# Antibody substitutions at the surface of PqqD

The target was coenzyme PQQ synthesis protein D (PqqD) from Bacillales.

Target sequence: MNILGADIIMKQFIRKSDYETTHSDDELIVLNTDESTVTKLNEQGGYCWSLLGEVQTVESLSKAIQQKYGSDTINKKSNIEVFLLKLMEYGLIKNVV

Starting antibody Fv, with heavy chain (HC) and light chain (LC) each numbered sequentially: VH: QVQLQQPGTDLVKPGASVKLSCKASGYTFTLKLFHWVKQRPGQGLEWIGNILNYKGIKNQNEKFKNKATLTVDKSSSTAYMHLSSLTSEDSAVYYCAIRVKGTPYWGQGTTLTVSS VL: DIVMTQSQKFMSTSVGDRVSVTCKASQNVGYRLAWYQQKPGQSPKALIYSASNRASGVPDRFTGSGSGTDFTLTISDVQSEDLTEYFCEQKNSHPYTFGGGTKLEIK

Structure prediction before any mutation:
Amino acid sequence: MNILGADIIMKQFIRKSDYETTHSDDELIVLNTDESTVTKLNEQGGYCWSLLGEVQTVESLSKAIQQKYGSDTINKKSNIEVFLLKLMEYGLIKNVV
Amino acid sequence: QVQLQQPGTDLVKPGASVKLSCKASGYTFTLKLFHWVKQRPGQGLEWIGNILNYKGIKNQNEKFKNKATLTVDKSSSTAYMHLSSLTSEDSAVYYCAIRVKGTPYWGQGTTLTVSS
Amino acid sequence: DIVMTQSQKFMSTSVGDRVSVTCKASQNVGYRLAWYQQKPGQSPKALIYSASNRASGVPDRFTGSGSGTDFTLTISDVQSEDLTEYFCEQKNSHPYTFGGGTKLEIK
């Protein structure tokens, strides 16, 4: 099943595990020690990551970004969709059906 | 089983420097994030900072910015903390810790005594 | 810095009792909260990580609960070896910070 072609706007996502994090300058570093991978997230990505401790959707993340950074922030749902698909590809989040 | 090996004691004079070590063993993985914690007698715990054995990524509590320098040797799975300009306030037990599958594991600590 | 407050420095209890140690964060830390036990002369031992997950080898009489700013470590059926000190730690934001500790004493 190709999740990239699915209706991602309706899907629910959560962090797959309680991954350890640290920082490099303003970037959040997510450690997956089982796969020996490091994932860097910018400020907005790190904020979304913090919210993904609970079930989130494209809509809920879009609202949270808008509330935290204001209406002037470019906050397109397509950017959030790409972000979530990359985290899925990296095995860091899962779909909650 | 995960183990963190630290020297048990170190006695140093004021004004000197010391390099404390923490060697991880008993679990094979390539990424290790080492944390350092200070505990003075009868007091709480203070996080000094951490260092990842990848690209020199490290973070320190600003309180220890000019006191502690963290380094790591990936090939020996050993983290180091260099403490400079030692005073009696630096007398403490210094722990290292790593997290494996969510669970923190702590070394036995190094008791540092700074004495005239 | 996020301040972690353990409002009770000492708590009296008896073997067999149920006791709850509390920890309050000055800011929302989500579930990134750990509990530690420390016996005199020993390093801290992890009891709970991520607010409610029991660490390996920890008896099930230890349970963690809460999220956000208010956290509780509950010890059911207190044993004599449990009469020692407990610390919380937030791992949400640097610098990581610890509570001041709560020492359980015999009543």
């Amino acid at each position: 099943m190709n999740i990239l072609g699915a209706d991602i706007i309706m899907k629910q996502f959560i962090r797959k595990s309680d991954y350890e994090t640290t920082h490099s300058d303003d970037e959040l570093i997510v450690l997956n020690t089982d796969e020996s991978t490091v994932t860097k997230l910018n400020e907005q990505g790190g904020y979304c990551w913090s919210l993904l401790g609970e079930v989130q959707t494209v809509e809920s993340l879009s609202k949270a970004i808008q509330q935290k950074y204001g209406s002037d922030t470019i906050n397109k749902k397509s950017n959030i969709e790409v972000f979530l698909l990359k985290l899925m590809e990296y095995g860091l989040i899962k779909n909650v059906v | 089983q995960v183990q963190l090996q630290q020297p048990g004691t170190d006695l140093v004079k004021p004004g000197a420097s010391v390099k404390l070590s923490c060697k991880a063993s008993g679990y094979t993985f390539t990424l290790k994030l080492f944390h350092w914690v200070k505990q003075r007698p009868g007091q709480g715990l203070e996080w000094i900072g951490n260092i990842l054995n990848y690209k020199g990524i490290k973070n320190q509590n600003e309180k220890f910015k000019n006191k502690a320098t963290l380094t790591v040797d990936k090939s020996s799975s050993t983290a180091y903390m260099h403490l400079s300009s030692l005073t009696s306030e630096d007398s403490a037990v210094y722990y290292c810790a790593i997290r494996v599958k969510g669970t923190p594991y702590w070394g036995q600590g190094t008791t540092l005594t700074v004495s005239s | 810095d996020i301040v972690m407050t353990q409002s009770q420095k000492f708590m009296s209890t008896s073997v067999g009792d149920r006791v709850s140690v509390t920890c309050k964060a000055s800011q929302n830390v989500g579930y990134r909260l750990a509990w530690y036990q420390q016996k005199p002369g020993q390093s801290p031992k992890a009891l709970i990580y991520s607010a409610s997950n029991r660490a390996s080898g920890v008896p099930d009489r230890f349970t963690g609960s809460g999220s956000g700013t208010d956290f509780t470590l509950t010890i059911s059926d207190v044993q004599s070896e449990d009469l020692t000190e407990y610390f919380c730690e937030q791992k949400n934001s640097h610098p990581y910070t610890f509570g001041g500790g709560t020492k359980l004493e015999i009543k």

All structures and binding outcomes here came from computer prediction, not from laboratory measurement.

## 1. HC position 52

Substituting L to F at position 52 in HC CDR-H2 sharply decreased predicted affinity. The leucine had rested against target L31, a hydrophobic strand residue, whereas the variant could not be placed reliably on the target. Phenylalanine is also hydrophobic, so its larger, rigid ring was probably the difficulty. The starting sequence remained the working design.

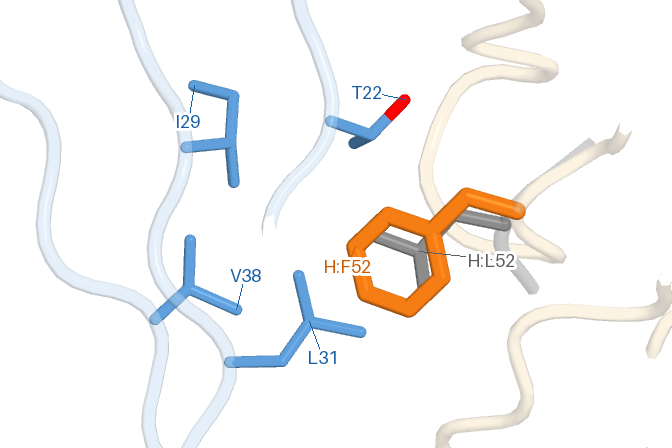
HC L to F at position 52 near target T22, I29, L31 and V38, with the old side chain gray, the new one orange and target residues blue. Only one of the repeated predictions is pictured each time, with dashes for its possible hydrogen bonds; only those that persist from model to model count as bonds in the text.

## 2. LC position 31

Y to S at position 31 in LC CDR-L1 left predicted affinity about the same. The tyrosine had hydrogen-bonded to target R15 and lain against target D18, while the short serine made no lasting contact. Those interactions apparently contributed little, and the substitution was not kept.

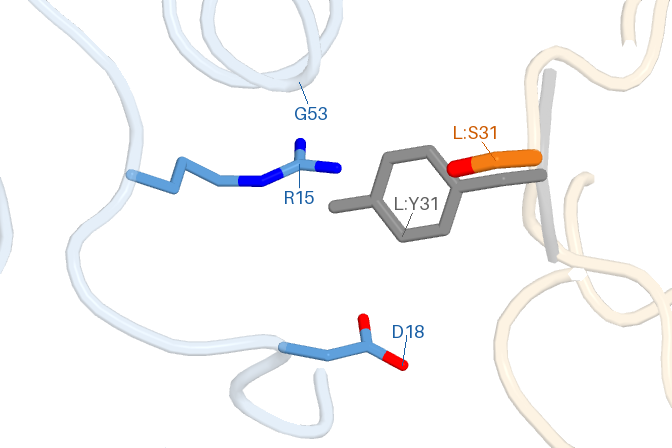
LC Y to S at position 31, with target R15, D18 and G53.

## 3. HC positions 57 and 59

A variant combining I to S at position 57 and N to Q at position 59, both in HC CDR-H2, was less likely to bind, by the model. HC I57 had packed against target S24. HC N59 had lain against target H23 and hydrogen-bonded to its backbone and to target T22.

No dependable binding arrangement emerged. Serine removes nonpolar surface and glutamine moves the amide farther out, so either could have disturbed the fit along this strand. Neither was retained.

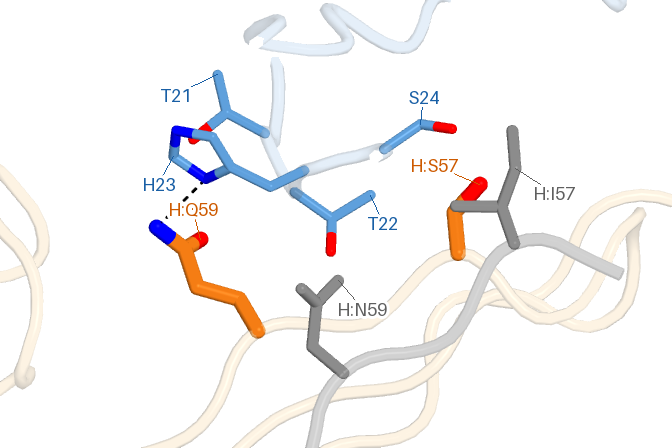
HC I to S at position 57 and N to Q at position 59, with target T21, T22, H23 and S24.

## 4. HC position 33 and LC position 32

Pairing L to S at position 33 in HC CDR-H1 with R to L at position 32 in LC CDR-L1 was predicted to diminish binding. HC L33 had covered target E20, T22 and L31, but serine offered only a hydrogen bond to E20. LC R32 had formed a salt bridge with target D18 while sitting near the like-charged target R15, and leucine simply packed against both.

Nearby, HC L31 exchanged contact with target T37 for T33, and HC H35 gained packing against target E20. Lost hydrophobic coverage or the lost salt bridge could have explained the decline. The pair was dropped.

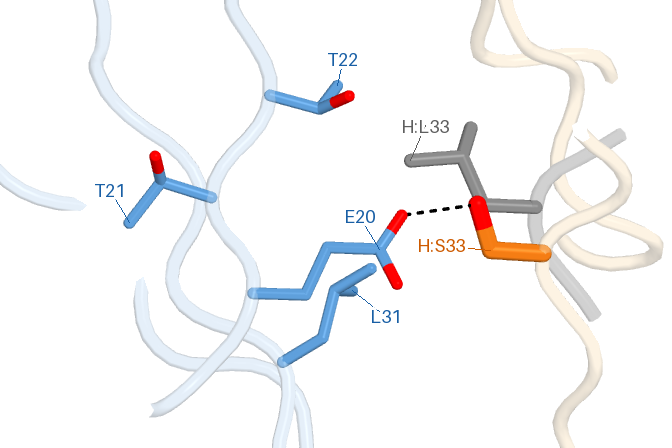
HC L to S at position 33, with target E20, T21, T22 and L31.

## 5. LC position 94

With H to Y at position 94 in LC CDR-L3, the antibody performed much as before in silico. Histidine had only grazed target T22 and H23, whereas the longer tyrosine hydrogen-bonded to T22 and packed against H23. Meanwhile, HC R99 lost its hydrogen bond to the backbone of target D18, which may have offset the gain. The working design kept histidine.

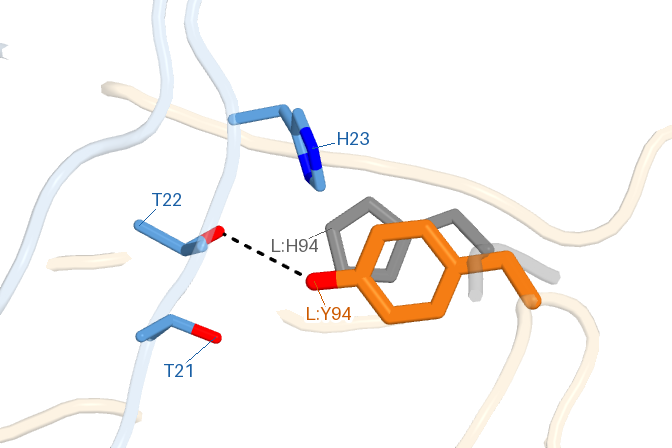
LC H to Y at position 94, with target T21, T22 and H23.

## 6. HC position 57

On its own, I to H at position 57 of the HC produced what was expected to be a much weaker binder. Isoleucine had sat against target S24, and with histidine the model found no convincing complex. A flat, polar ring was probably a poor replacement for a branched aliphatic side chain here, and isoleucine stayed.

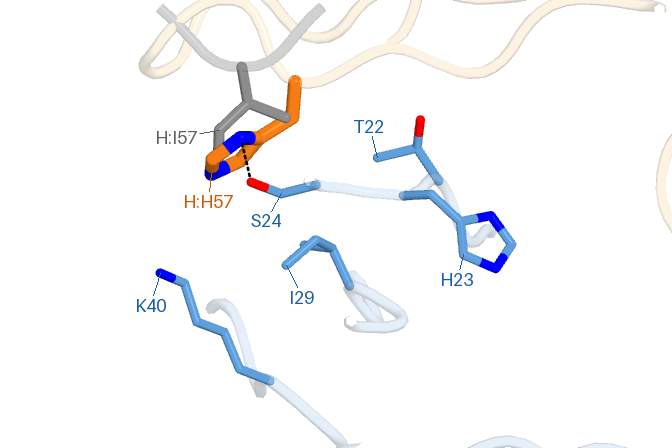
HC I to H at position 57, with target T22, H23, S24, I29 and K40.

## 7. LC position 32

R to H at position 32 of the LC made no appreciable difference to predicted binding. The salt bridge to target D18 disappeared, but so did the close approach of a positive charge to target R15, which histidine only brushed. LC Y49 also gained contact with D18.

These effects may have cancelled, and the substitution was not adopted. The dispensable salt bridge cast suspicion on HC position 33 in variant 4, although that substitution was never tested alone.

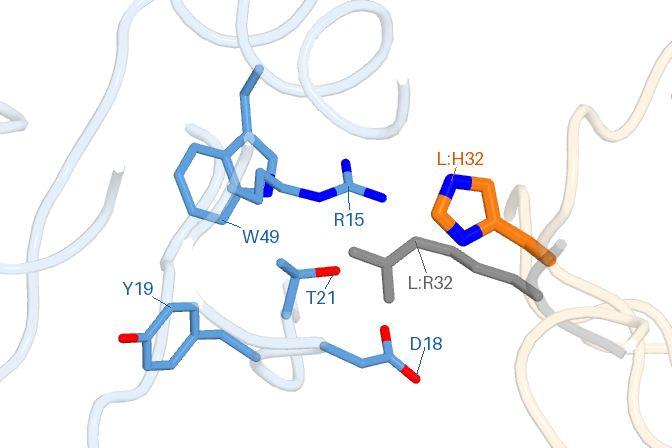
LC R to H at position 32, with target R15, D18, Y19, T21 and W49.

## 8. HC position 29

The variant carrying F to S at position 29 in HC CDR-H1 outperformed the working design in silico. Phenylalanine had made only glancing contact with target T33, a loop residue. Serine packed against it and hydrogen-bonded to its backbone, suggesting that a small hydroxyl-bearing side chain suited this polar spot better than a bulky ring. This variant became the working design.

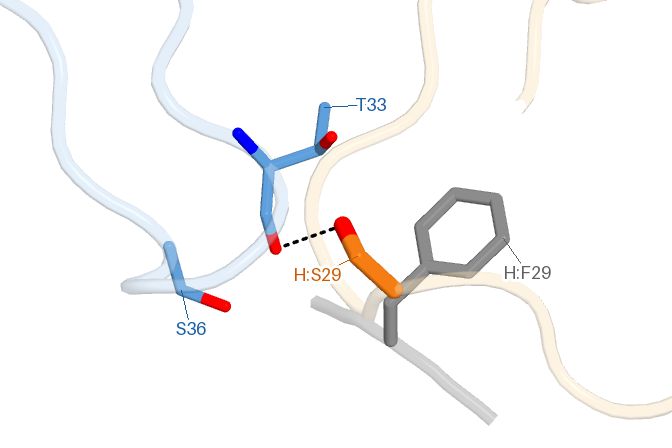
HC F to S at position 29, with target T33 and S36.

## 9. LC position 31

Predicted affinity held steady after Y to F at position 31 of the LC. In the new working design, the tyrosine lay against target E54 and hydrogen-bonded to it. Phenylalanine preserved the packing but lacked the hydroxyl, so that bond seemed to matter little. Tyrosine was retained.

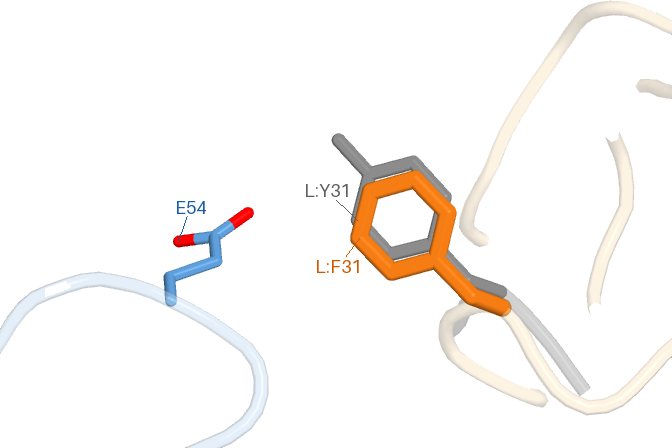
LC Y to F at position 31, with target E54.

## 10. HC positions 50 and 57

Together, N to Y at position 50 and I to L at position 57 in HC CDR-H2 made the antibody far less likely to bind, by the model. HC N50 had been in marginal contact with target T22, and HC I57 had packed against target S24. The variant had no trustworthy placement. Tyrosine may have crowded the strand, or leucine's different branching may have spoiled the fit, but the causes could not be separated. Both were discarded.

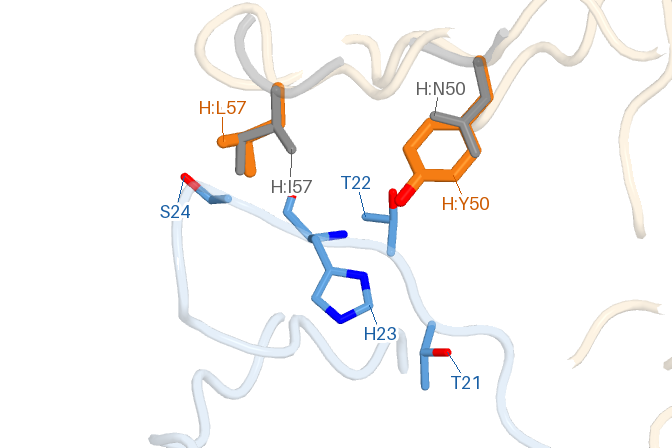
HC N to Y at position 50 and I to L at position 57, laid onto the earlier design's pose, with target T21, T22, H23 and S24.

## 11. LC position 31

Y to W at position 31 of the LC was expected to give neither a stronger nor a weaker binder. Tryptophan still lay against target E54, without tyrosine's hydrogen bond. Since serine and phenylalanine had also been neutral, this position appeared indifferent to side-chain size. The working design was unchanged.

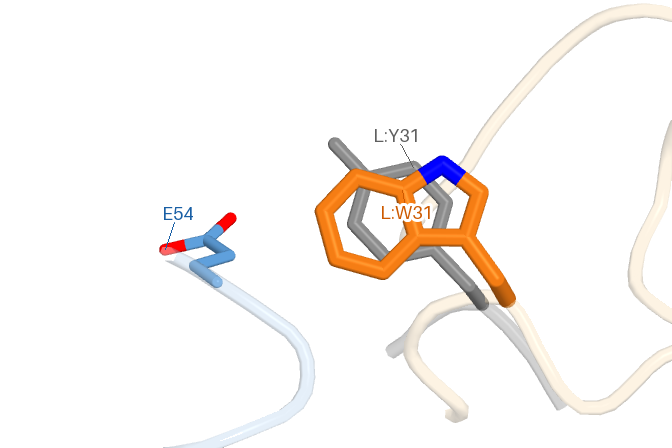
LC Y to W at position 31, with target E54.

## 12. LC positions 49 and 50

Combining Y to G at position 49 in the LC framework with S to N at position 50 in CDR-L2 had little effect on predicted binding. Glycine gave up tyrosine's faint contact with target D18, while asparagine maintained serine's hydrogen bond to that residue. Either polar side chain could apparently serve as a donor to the aspartate. The pair was not carried forward.

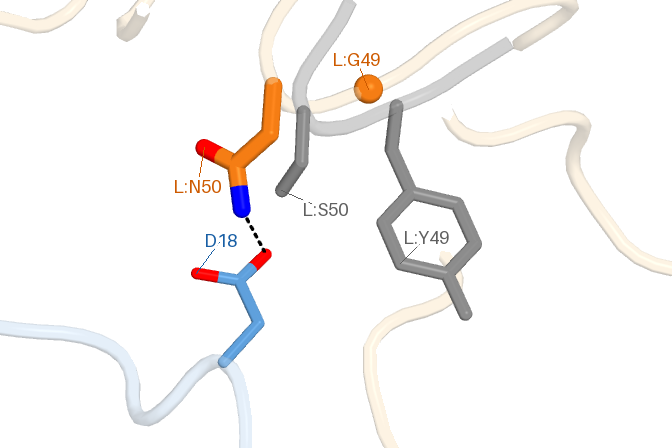
LC Y to G at position 49 and S to N at position 50, with target D18.

## 13. HC position 99 and LC position 94

Introducing R to G at position 99 in HC CDR-H3 along with H to D at position 94 of the LC increased predicted affinity. Arginine had formed a salt bridge with target D18 and packed against target E20, which glycine scarcely reached. The LC aspartate lost histidine's light contact with target T22 and H23.

Elsewhere, the backbone of HC G102 gained hydrogen bonds to target E20 and the backbone of target D18, and the backbone of HC T30 bonded to target S36. HC L33 lost its packing against E20, and HC H35 its hydrogen bond to it. Removing the arginine may have let CDR-H3 settle against the acidic loop, though neither substitution could be credited alone. Both entered the working design.

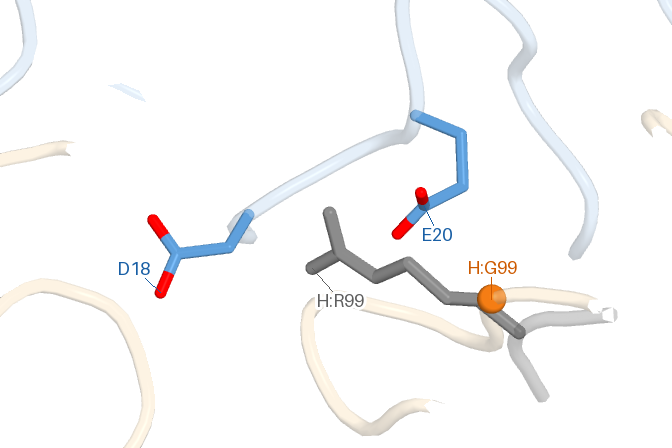
HC R to G at position 99, with target D18 and E20.

## 14. HC position 58 and LC position 32

With K to T at position 58 in HC CDR-H2 and R to S at position 32 of the LC, the variant underperformed in silico. Threonine just reached target H23, where lysine had made no consistent contact. Serine replaced arginine's like-charge encounter with target R15 by a hydrogen bond.

However, hydrogen bonds were lost between HC N59 and the target H23 backbone, LC Y31 and target E54, and LC N53 and target D18. These wider losses may have outweighed the local gain, and neither substitution was kept.

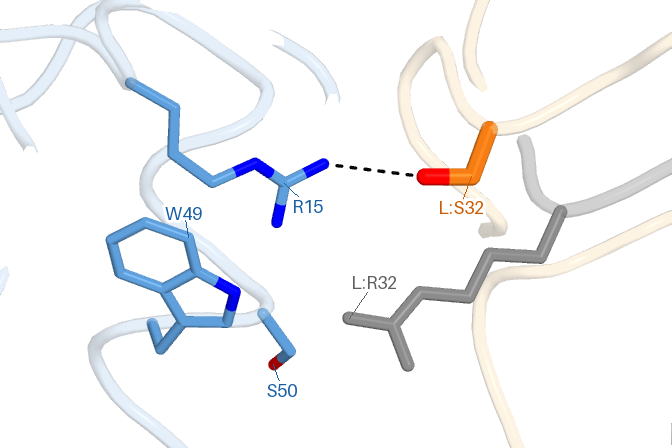
LC R to S at position 32, with target R15, W49 and S50.

## 15. HC position 31

L to P at position 31 in HC CDR-H1 was predicted to diminish binding. Leucine had spanned target S36, T37 and V38, but proline contacted only V38. The backbone hydrogen bonds from HC T30 to target S36 and from HC G102 to target E20 also vanished, as did the packing of HC L33 against target L31. Proline's short reach and constrained backbone probably unsettled the loop, so leucine stayed.

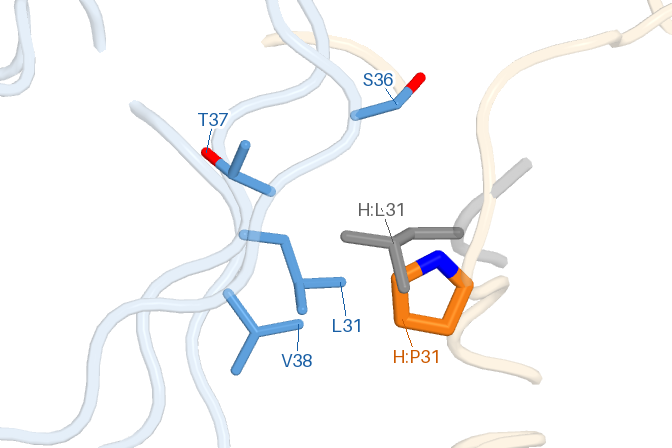
HC L to P at position 31, with target L31, S36, T37 and V38.

## The final design and what PqqD favored

The best design was variant 13, carrying HC F to S at position 29, HC R to G at position 99 and LC H to D at position 94. It was expected to be a much stronger binder than the starting antibody, although its modelled interface was only moderately certain.

Final sequence: VH: QVQLQQPGTDLVKPGASVKLSCKASGYTSTLKLFHWVKQRPGQGLEWIGNILNYKGIKNQNEKFKNKATLTVDKSSSTAYMHLSSLTSEDSAVYYCAIGVKGTPYWGQGTTLTVSS VL: DIVMTQSQKFMSTSVGDRVSVTCKASQNVGYRLAWYQQKPGQSPKALIYSASNRASGVPDRFTGSGSGTDFTLTISDVQSEDLTEYFCEQKNSDPYTFGGGTKLEIK

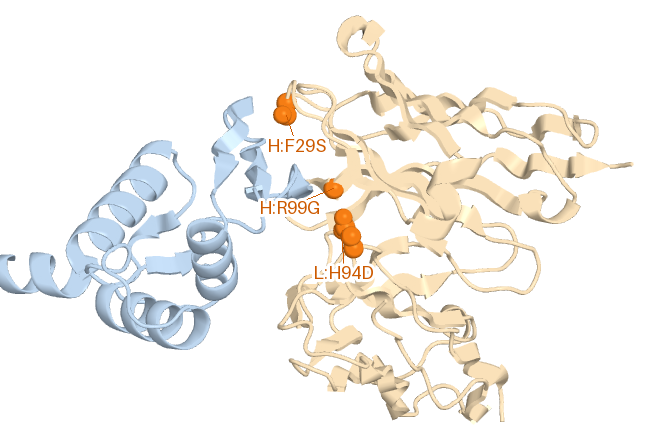
The whole final complex, with the target pale blue, the antibody pale orange and side chains that differ from the start as orange spheres.

The predictions favored aliphatic HC side chains against the target's strands: L31 across target S36 to V38, L33 and L52 on target L31, and I57 on target S24 and I29. Compact polar residues complemented them, with HC N50 and N59 bonding to target T22, N59 also to the H23 backbone, and HC S29 now packing against target T33 and bonding to S36.

In the best model, the acidic loop at target D18 and E20 was met by the HC G102 backbone and by neutral donors, LC S50 and N53, reaching D18. Salt bridges to D18 proved dispensable, although HC K101 formed one with target D34. LC positions 31 and 94 tolerated varied side chains.

The predictions argued against phenylalanine at HC 52, histidine at HC 57 and proline at HC 31, and more tentatively against changing HC 33, 50 or 59. Overall, they favored preserving the close HC fit along the strands and meeting the neighboring loops with small polar groups and backbone hydrogen bonds.